# Minibinder design against a Pseudomonas molecular chaperone

The target was a molecular chaperone from Pseudomonas, possibly a single domain of it.

Target sequence: MRSLPLLLLASLLVLGQPARANVVIAGTRVVYPADKQEVTLQLSNVGEQPALVQAWIDDDENARSPNGSEAPFVIMPPIARIGPGKSQTLRIAYTGEQTPDERESVYWLNVLDVPPRPADIATKNYMQISIRSQIKLLFRPANLPGSADAAAGQLEWSLVAHAGKAALKVANPSRYHVSLSAVELEAGAKPVSAGGGMVGPGQELELPLDAPPVPPGQNVTVRYVWINDHGAAVPGSKRL

Starting binder: DLEEEYKRLLEIYKKYAPDASEEELEEFIEKLDEFIESLEDMEESEIPTIIKIPGGIYLDIYYVKKK

A model of the two together, with the target as the first chain:
């Protein structure tokens, strides 16, 4: 690595690469209606090699393994071998003793795809590289006010300033999570990106801008993209 | 061979994040360089080194020493 120039890496991309497993999750989130005994999620191996996968749910986005998970779900099966071109259905069941009914909760579903070990494992050092896909699991009580589709339009935006820089504050008064894949402030000729994030029910998020504070009285528009229950990117805007 | 491992990791990134921005790729390369430099002193561990790539994808990397 110390002697490998970036130019050599570019030339190797032309040569084609060894075939591998490639496990994909059907969808970018799971909505779990609280009145269901279980939901299903499909995994597909779209690669040319068998895959060994392990799936779990955690209440911490940053959890690194299934050990110590406290999330109130079980996945069946939690470990599977998926042949090339084959699929595996996961059954996900809520196991909590209490069923929250005031707001949507978020959990993180992990699928770890472990490639086969090299045949010459005993003769050299190597890296075992596992691909872990993480998607949101949204546990949604029945009969919440409003709807997930309406929640993005209910966001409350404001401008704030910190240390000579502008920032956007967004508050979510709804009972649903709103996932923002892109946020921009339009206050002149060029929009300024504020990145994105997820705003939980009753929560707020502050998005820094690389821009000076906006003068009082100037017309500004927040343009954003949110992700709906089906994983579709939906544009929205709000004049401040 | 570190050169081969570097190539593997970059190949995986391009396969799983083909639409990544130039800034995202540069961030990944920076993390990759840091990881590769650490390998000479690294011990085997049950805790992986984690490198995030766009789209909710993580590389969980376990370093295994020859026996």
């Amino acid at each position: 690595m110390r002697s490998l120039p970036l130019l050599l890496l570019a030339s190797l991309l032309v040569l084609g690469q060894p075939a591998r497993a490639n496990v994909v999750i059907a969808g970018t989130r799971v909505v779990y209606p609280a009145d269901k005994q279980e939901v299903t999620l499909q995994l597909s191996n779209v690669g040319e090699q068998p895959a060994l996968v392990q799936a779990w749910i955690d209440d911490d986005e940053n959890a690194r393994s299934p050990n110590g998970s406290e999330a109130p779900f079980v996945i069946m099966p939690p470990i599977a071998r998926i042949g090339p071109g084959k699929s595996q259905t996961l059954r996900i069941a809520y196991t909590g003793e209490q069923t929250p009914d005031e707001r949507e909760s978020v959990y993180w579903l992990n699928v770890l795809d472990v490639p086969p070990r090299p045949a010459d494992i005993a003769t050299k050092n190597y890296m075992q590289i596992s691909i872990r896909s993480q998607i949101k699991l949204l546990f949604r009580p029945a009969n919440l006010p409003g709807s997930a589709d309406a929640a993005a339009g209910q966001l409350e935006w404001s401008l704030v300033a910190h240390a000579g820089k502008a920032a956007l504050k967004v508050a979510n008064p709804s009972r649903y999570h709103v996932s923002l894949s892109a946020v921009e402030l339009e206050a002149g000729a060029k929009p300024v990106s504020a990145g994105g994030g997820m705003v939980g029910p009753g929560q707020e998020l502050e998005l820094p801008l690389d821009a000076p504070p906006v003068p009082p009285g100037q017309n500004v528009t927040v343009r954003y993209v949110w992700i709906n229950d089906h994983g579709a990117a939906v544009p929205g805007s709000k004049r401040l | 061979d570190l050169e081969e491992e570097y190539k593997r990791l970059l190949e995986i990134y391009k396969k799983y994040a083909p639409d990544a921005s130039e800034e995202e790729l540069e961030e990944f390369i920076e993390k990759l360089d840091e990881f590769i430099e650490s390998l000479e002193d690294m011990e085997e561990s049950e805790i992986p080194t984690i490198i995030k790539i766009p789209g909710g994808i993580y590389l969980d990397i376990y370093y295994v020493k020859k026996k």

All structures and binding effects described here were predicted by computation, not measured.

## Helix 1 and the binder's strands

In step 1, E5Y/L10N/E37A scored below the starting design, which remained the working design. Binder E5, in helix 1, had rested on target M127. The tyrosine kept that contact, reached target I129 and hydrogen-bonded to the M127 backbone. However, binder R8 lost its own bond to that backbone, binder L9 left M127, and binder I12 left I129. Positions 10 and 37 had no steady target contact before or after. The bulky ring may have displaced its neighbours, though it was not tested alone.

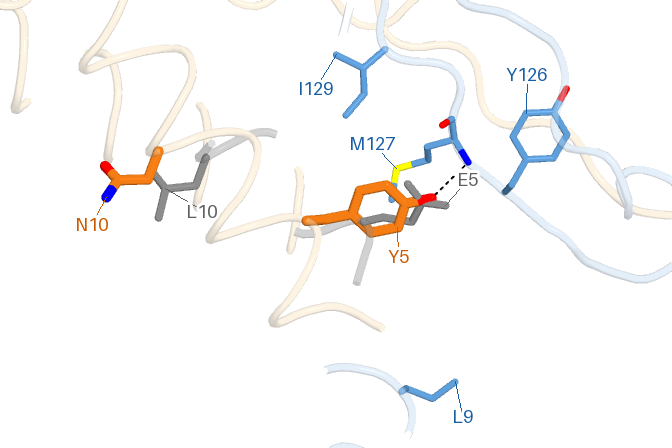
E5Y/L10N near target L9, Y126, M127 and I129, with old side chains gray, new ones orange and target residues blue. These views use one predicted model apiece and draw its polar contacts as dashes; the discussion ignores those that don't recur across predictions.

Step 2, L2S/Y62L, was predicted to improve binding and became the working design. Binder position 2, in helix 1, made no steady target contact as either residue. Position 62, in strand 2, kept its backbone hydrogen bonding with target Q128. The contacts did not explain the gain, and this step could not divide it between the two changes.

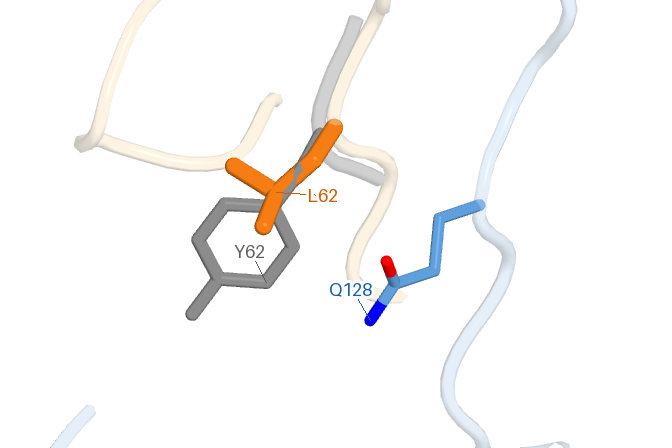
Y62L beside target Q128.

With Y13F/L62K in step 3, computed binding fell sharply, and the pair was dropped. Binder Y13, in helix 1, had made no steady target contact, while L62 had paired with target Q128. The variant could not be placed reliably on the target. Either a lost hydroxyl within the binder or a new charge on the pairing strand could have been responsible.

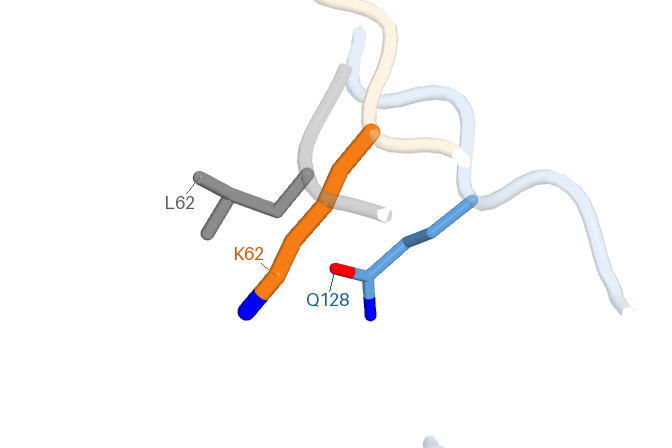
L62K and target Q128.

Step 4, L59M, left predicted binding essentially unchanged and was not kept. Binder L59, in strand 2, had only grazed target I129, S130 and I131. The more flexible methionine settled against I129, while binder E11 lost contact with target Q17 and binder Y63 with target Y126. Either hydrophobic side chain seemed acceptable here.

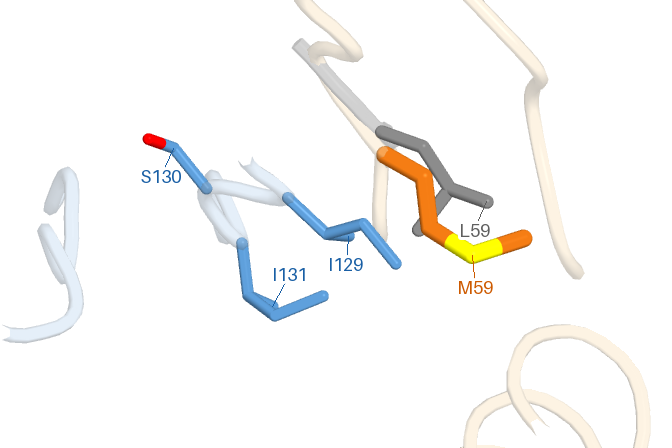
L59M alongside target I129, S130 and I131.

I50P, in step 5, scored about level with the working design, which stayed in place. Binder I50, in strand 1, had leaned on target R64, whereas the proline just brushed target R132. Binder E11 again lost target Q17, and binder I61 lost target I129. The contact with R64 therefore appeared to contribute little.

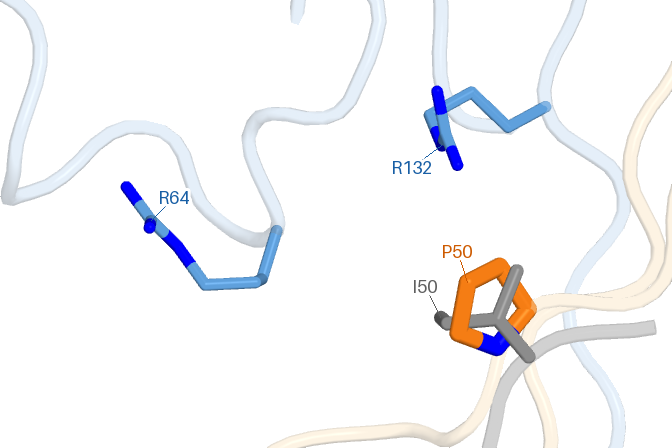
I50P with target R64 and R132.

## Around target R132, N22 and I131

Step 6, L9F/E11R/D60A, was predicted to impair binding severely and was discarded. In helix 1, binder F9 covered target M127 and I129 as the leucine had, but R11 gave up the glutamate's contact with target Q17. In strand 2, A60 retained the backbone pairing with target S130 but could not make the aspartate's salt bridge to target R132. Binder I50 also left target R64. The missing salt bridge was a plausible cause, although the three changes were not separated.

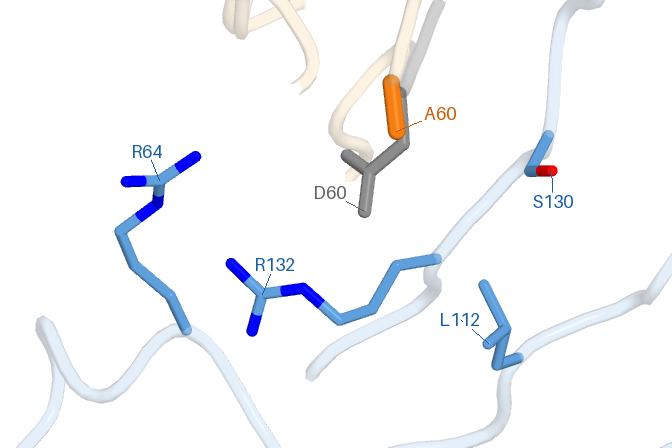
D60A among target R64, L112, S130 and R132.

In step 7, K15H/I61V was inferior by the score and was set aside. Binder K15, in helix 1, had lain against target N22, close to the like charge of target R20. Histidine removed that clash of charges and hydrogen-bonded to N22. In strand 2, V61 still touched target M127 and I129, and elsewhere binder E11 lost target Q17. The smaller valine may have filled its space less well, but the contacts gave no clear cause.

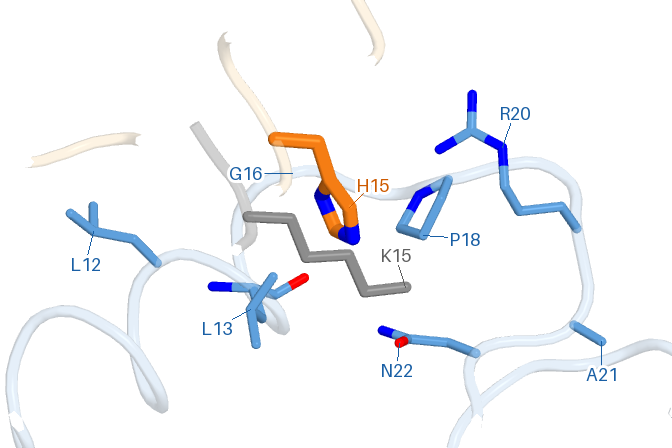
K15H near target L12, L13, G16, P18, R20, A21 and N22.

Computed binding went down with I12M in step 8, so the isoleucine stayed. Binder I12, in helix 1, had sat on target I129. Methionine reached both I129 and I131, and binder L59 also gained contact with I129. At the same time, binder E11, Y16 and Y63 lost their packing on target Q17, N22 and Y126, respectively. A longer reach did not pay, perhaps because the compact isoleucine let the helix seat better.

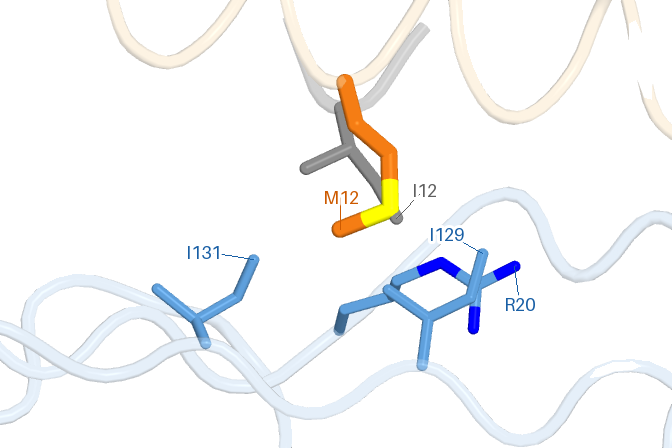
I12M with target R20, I129 and I131.

D60E, in step 9, scored above the working design and replaced it. Binder E60 kept the aspartate's backbone pairing with target S130 and its salt bridge to target R132, and it also packed against R132. The extra methylene probably let the side chain lie along the arginine while keeping the charges together. Binder E11 lost target Q17 here too, which suggested that this contact was dispensable.

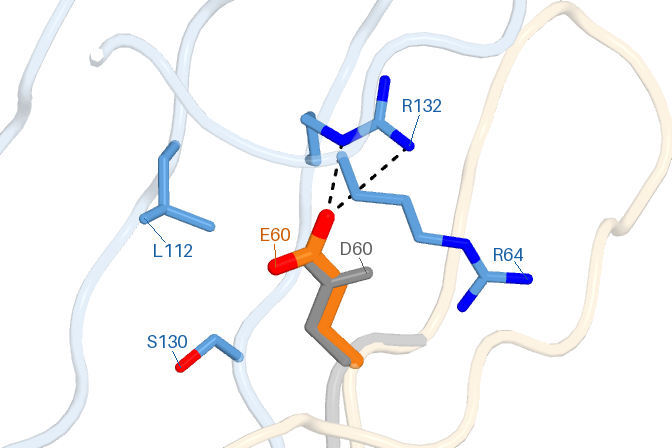
D60E amid target R64, L112, S130 and R132.

Step 10 reversed that charge with E60K, and predicted binding was greatly reduced. Binder K60 still paired with the backbone of target S130 and packed on that residue, but both the salt bridge and the packing with target R132 disappeared. Binder I61 also left target I129. A long side chain was evidently not enough, and a positive one was probably unwelcome beside the arginine. The change was not kept.

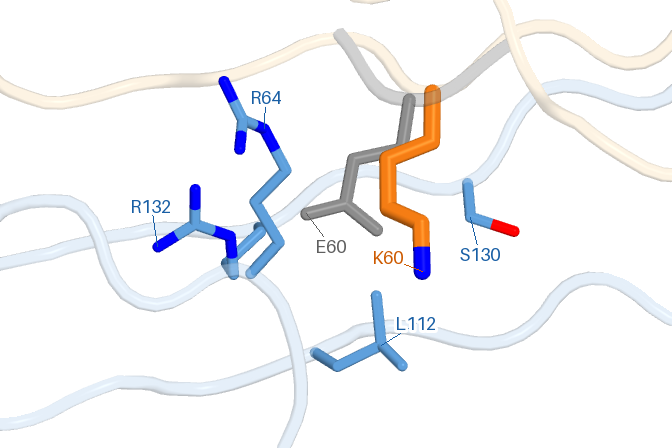
E60K with target R64, L112, S130 and R132.

E60T, in step 11, also scored far below the working design, so glutamate remained. Threonine is neutral and generally suits strands, yet binder T60 kept only the backbone pairing with target S130. Binder I61 again lost target I129. Since a neutral residue also fared badly, repulsion alone could not account for the pattern. The simplest reading of the alanine, lysine and threonine variants was that position 60 needed an acid to pair with target R132.

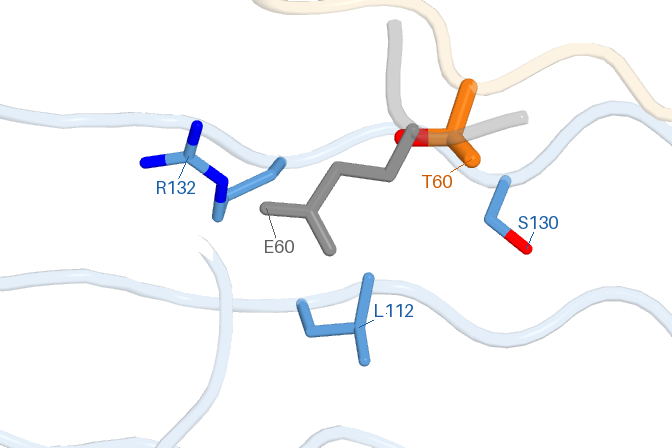
E60T next to target L112, S130 and R132.

In step 12, Y16F was predicted to impair binding and was not carried forward. Binder Y16, in helix 1, had packed on target N22 and I131. Phenylalanine kept I131 but traded N22 for target A21. Binder R8 was also no longer close to the like charge of target R20, which brought no net benefit. Only a hydroxyl had been removed, suggesting that the ring's polar tip suited this loop of the target.

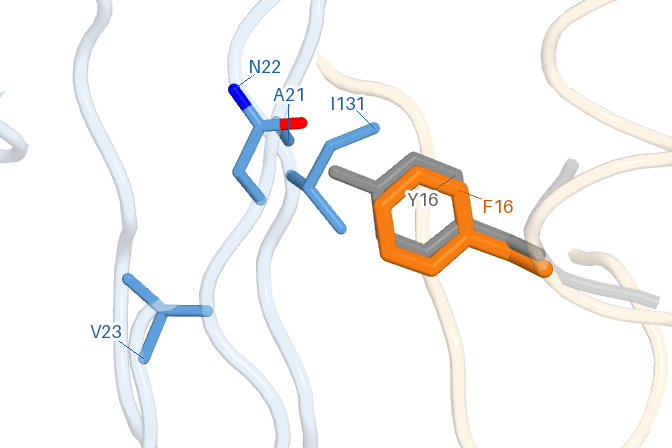
Y16F beside target A21, N22, V23 and I131.

## Along the target strand and its hydrophobic face

With E5P/T49G/I57K in step 13, computed binding went up, and all three changes entered the working design. Binder P5 rested on target M127 as the glutamate had, and proline is often tolerated near the start of a helix. Position 49, in strand 1, had no steady target contact either way. In strand 2, K57 packed on target S133 like the isoleucine before it.

The differences lay elsewhere. Binder R8, L59 and E60 gained packing on target M127, I129 and S130, respectively, while binder F35 left M127 and binder I61 left I129. A small resettling of the interface may have produced the gain, but no single change could be credited.

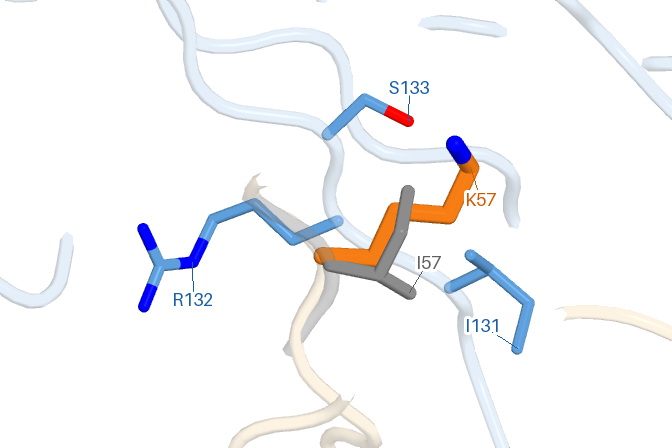
I57K with target I131, R132 and S133.

Step 14, L62Y, restored the starting residue and was far inferior by the score, so leucine stayed. The backbone pairing with target Q128 survived. Binder K57 exchanged packing on target S133 for a hydrogen bond, and binder E60 gained packing and a salt bridge with target R64. Binder I50 lost R64, and binder L59 lost target I129. The new polar contacts did not compensate, and the larger ring may have disturbed how the strand sat. This isolated reversal suggested that Y62L had driven the gain in step 2.

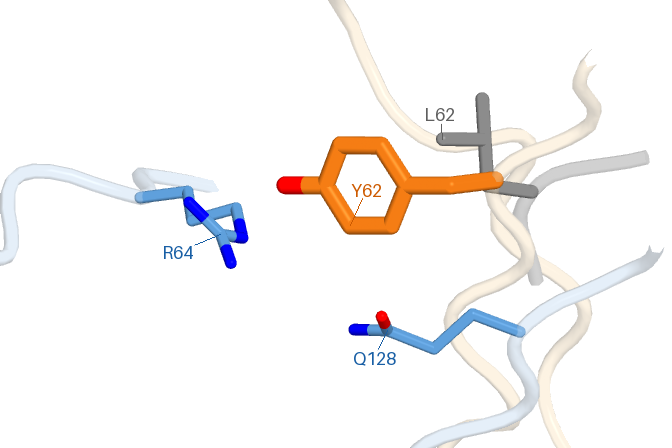
L62Y near target R64 and Q128.

Predicted binding was reduced by R8G in step 15, and the arginine was retained. Binder R8, in helix 1, had packed on target M127 and hydrogen-bonded to its backbone, despite lying near target R20. Glycine made no steady contact, and the binder shifted on the target. Binder P5 and L9 both left M127, and binder Y16 lost a hydrogen bond to the backbone of target A21. The arginine probably helped anchor the helix, though glycine may also have loosened the helix itself.

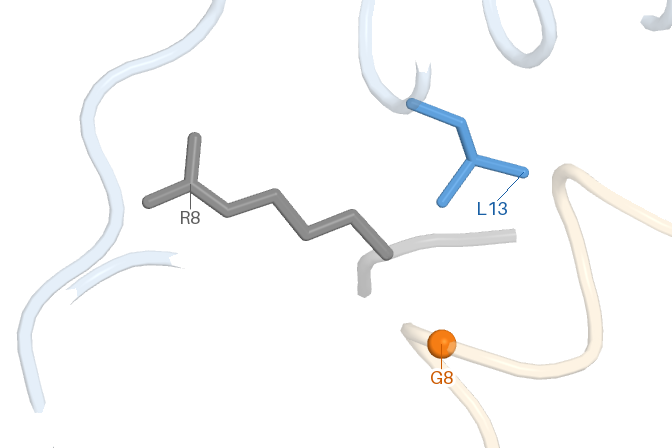
R8G with target L13, showing the old binder laid onto the new pose.

In step 16, I12P/G56E/K66Y scored far below the working design and was abandoned. Binder I12 had packed on target I129, and G56, in the loop before strand 2, had paired with the backbone of target Q134. Binder K66, in the terminal loop, had touched target T123 and K124 and hydrogen-bonded through its backbone to target N125. No trustworthy binding arrangement emerged for the variant. Proline in mid-helix was an obvious suspect, but losing a flexible glycine or adding a bulky ring could also have contributed.

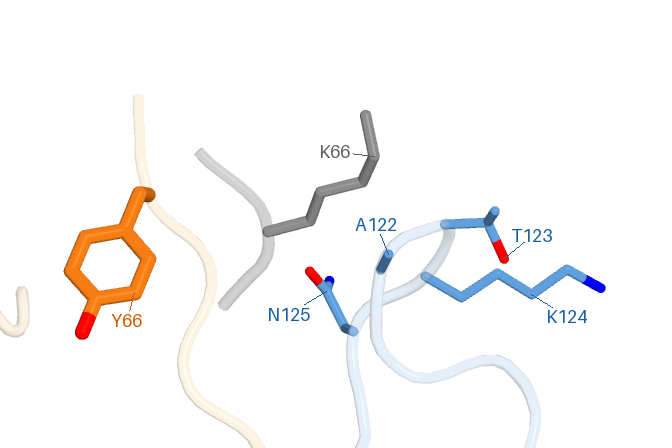
K66Y with target A122, T123, K124 and N125, showing the variant laid onto the earlier design's pose.

Computed binding dropped steeply with L59Q/L62Q in step 17, leaving the working design as it was. In strand 2, binder L59 had packed on target I129 and L62 had paired with target Q128. The variant's position on the target was too uncertain to assign contacts. Making both leucines polar may have weakened the strand's hydrophobic support, although neither change was tested alone.

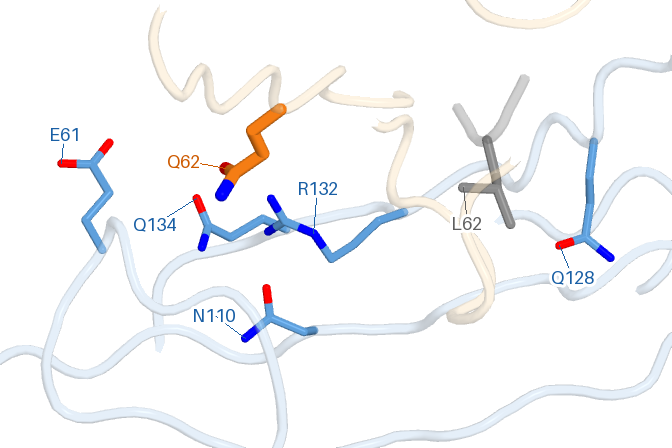
L62Q with target E61, N110, Q128, R132 and Q134, showing the variant laid onto the earlier design's pose.

## The whole interface

The best design was the one from step 13, carrying L2S/E5P/T49G/I57K/D60E/Y62L. It scored far above the starting design, and its interface was predicted with confidence.

Final binder: DSEEPYKRLLEIYKKYAPDASEEELEEFIEKLDEFIESLEDMEESEIPGIIKIPGGKYLEILYVKKK

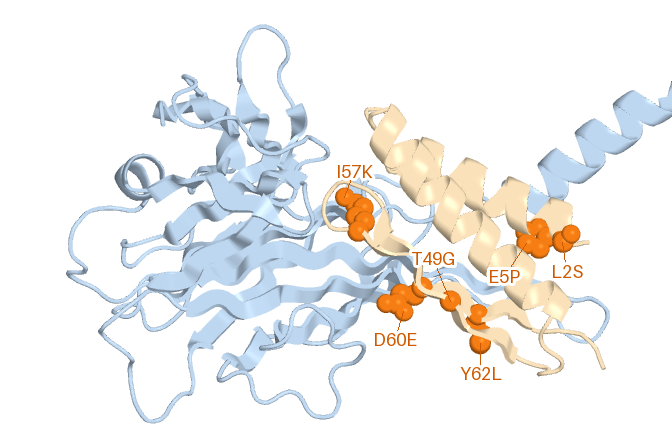
The final complex, with the target pale blue, the binder pale orange and side chains that differ from the start as orange spheres.

## What the target wants

The predictions favored a binder strand paired along the target's own, with binder G56, Y58, E60, L62 and V64 making backbone hydrogen bonds to target Q134, R132, S130, Q128 and Y126, respectively. The clearest side-chain preferences lay on this strand. Position 60 favored an acid for target R132, with glutamate ahead of aspartate. Position 62 favored leucine over tyrosine, for reasons the contacts left unclear.

The favored designs also covered target M127, I129 and I131 with hydrophobic side chains, in the best case from binder P5, L9, I12, Y16, L59 and I61. Isoleucine was preferred to methionine at position 12, tyrosine to phenylalanine at 16, and arginine, with its bond to the M127 backbone, to glycine at 8. Position 50 tolerated proline, and position 59 methionine.

The predictions argued most strongly against a neutral or positive residue at position 60 and tyrosine at 62. Proline in the middle of helix 1 and polar replacements for the strand 2 leucines also looked risky, though they were seen only in combination. Extra contacts did not by themselves improve predicted binding, and several came with the loss of existing ones.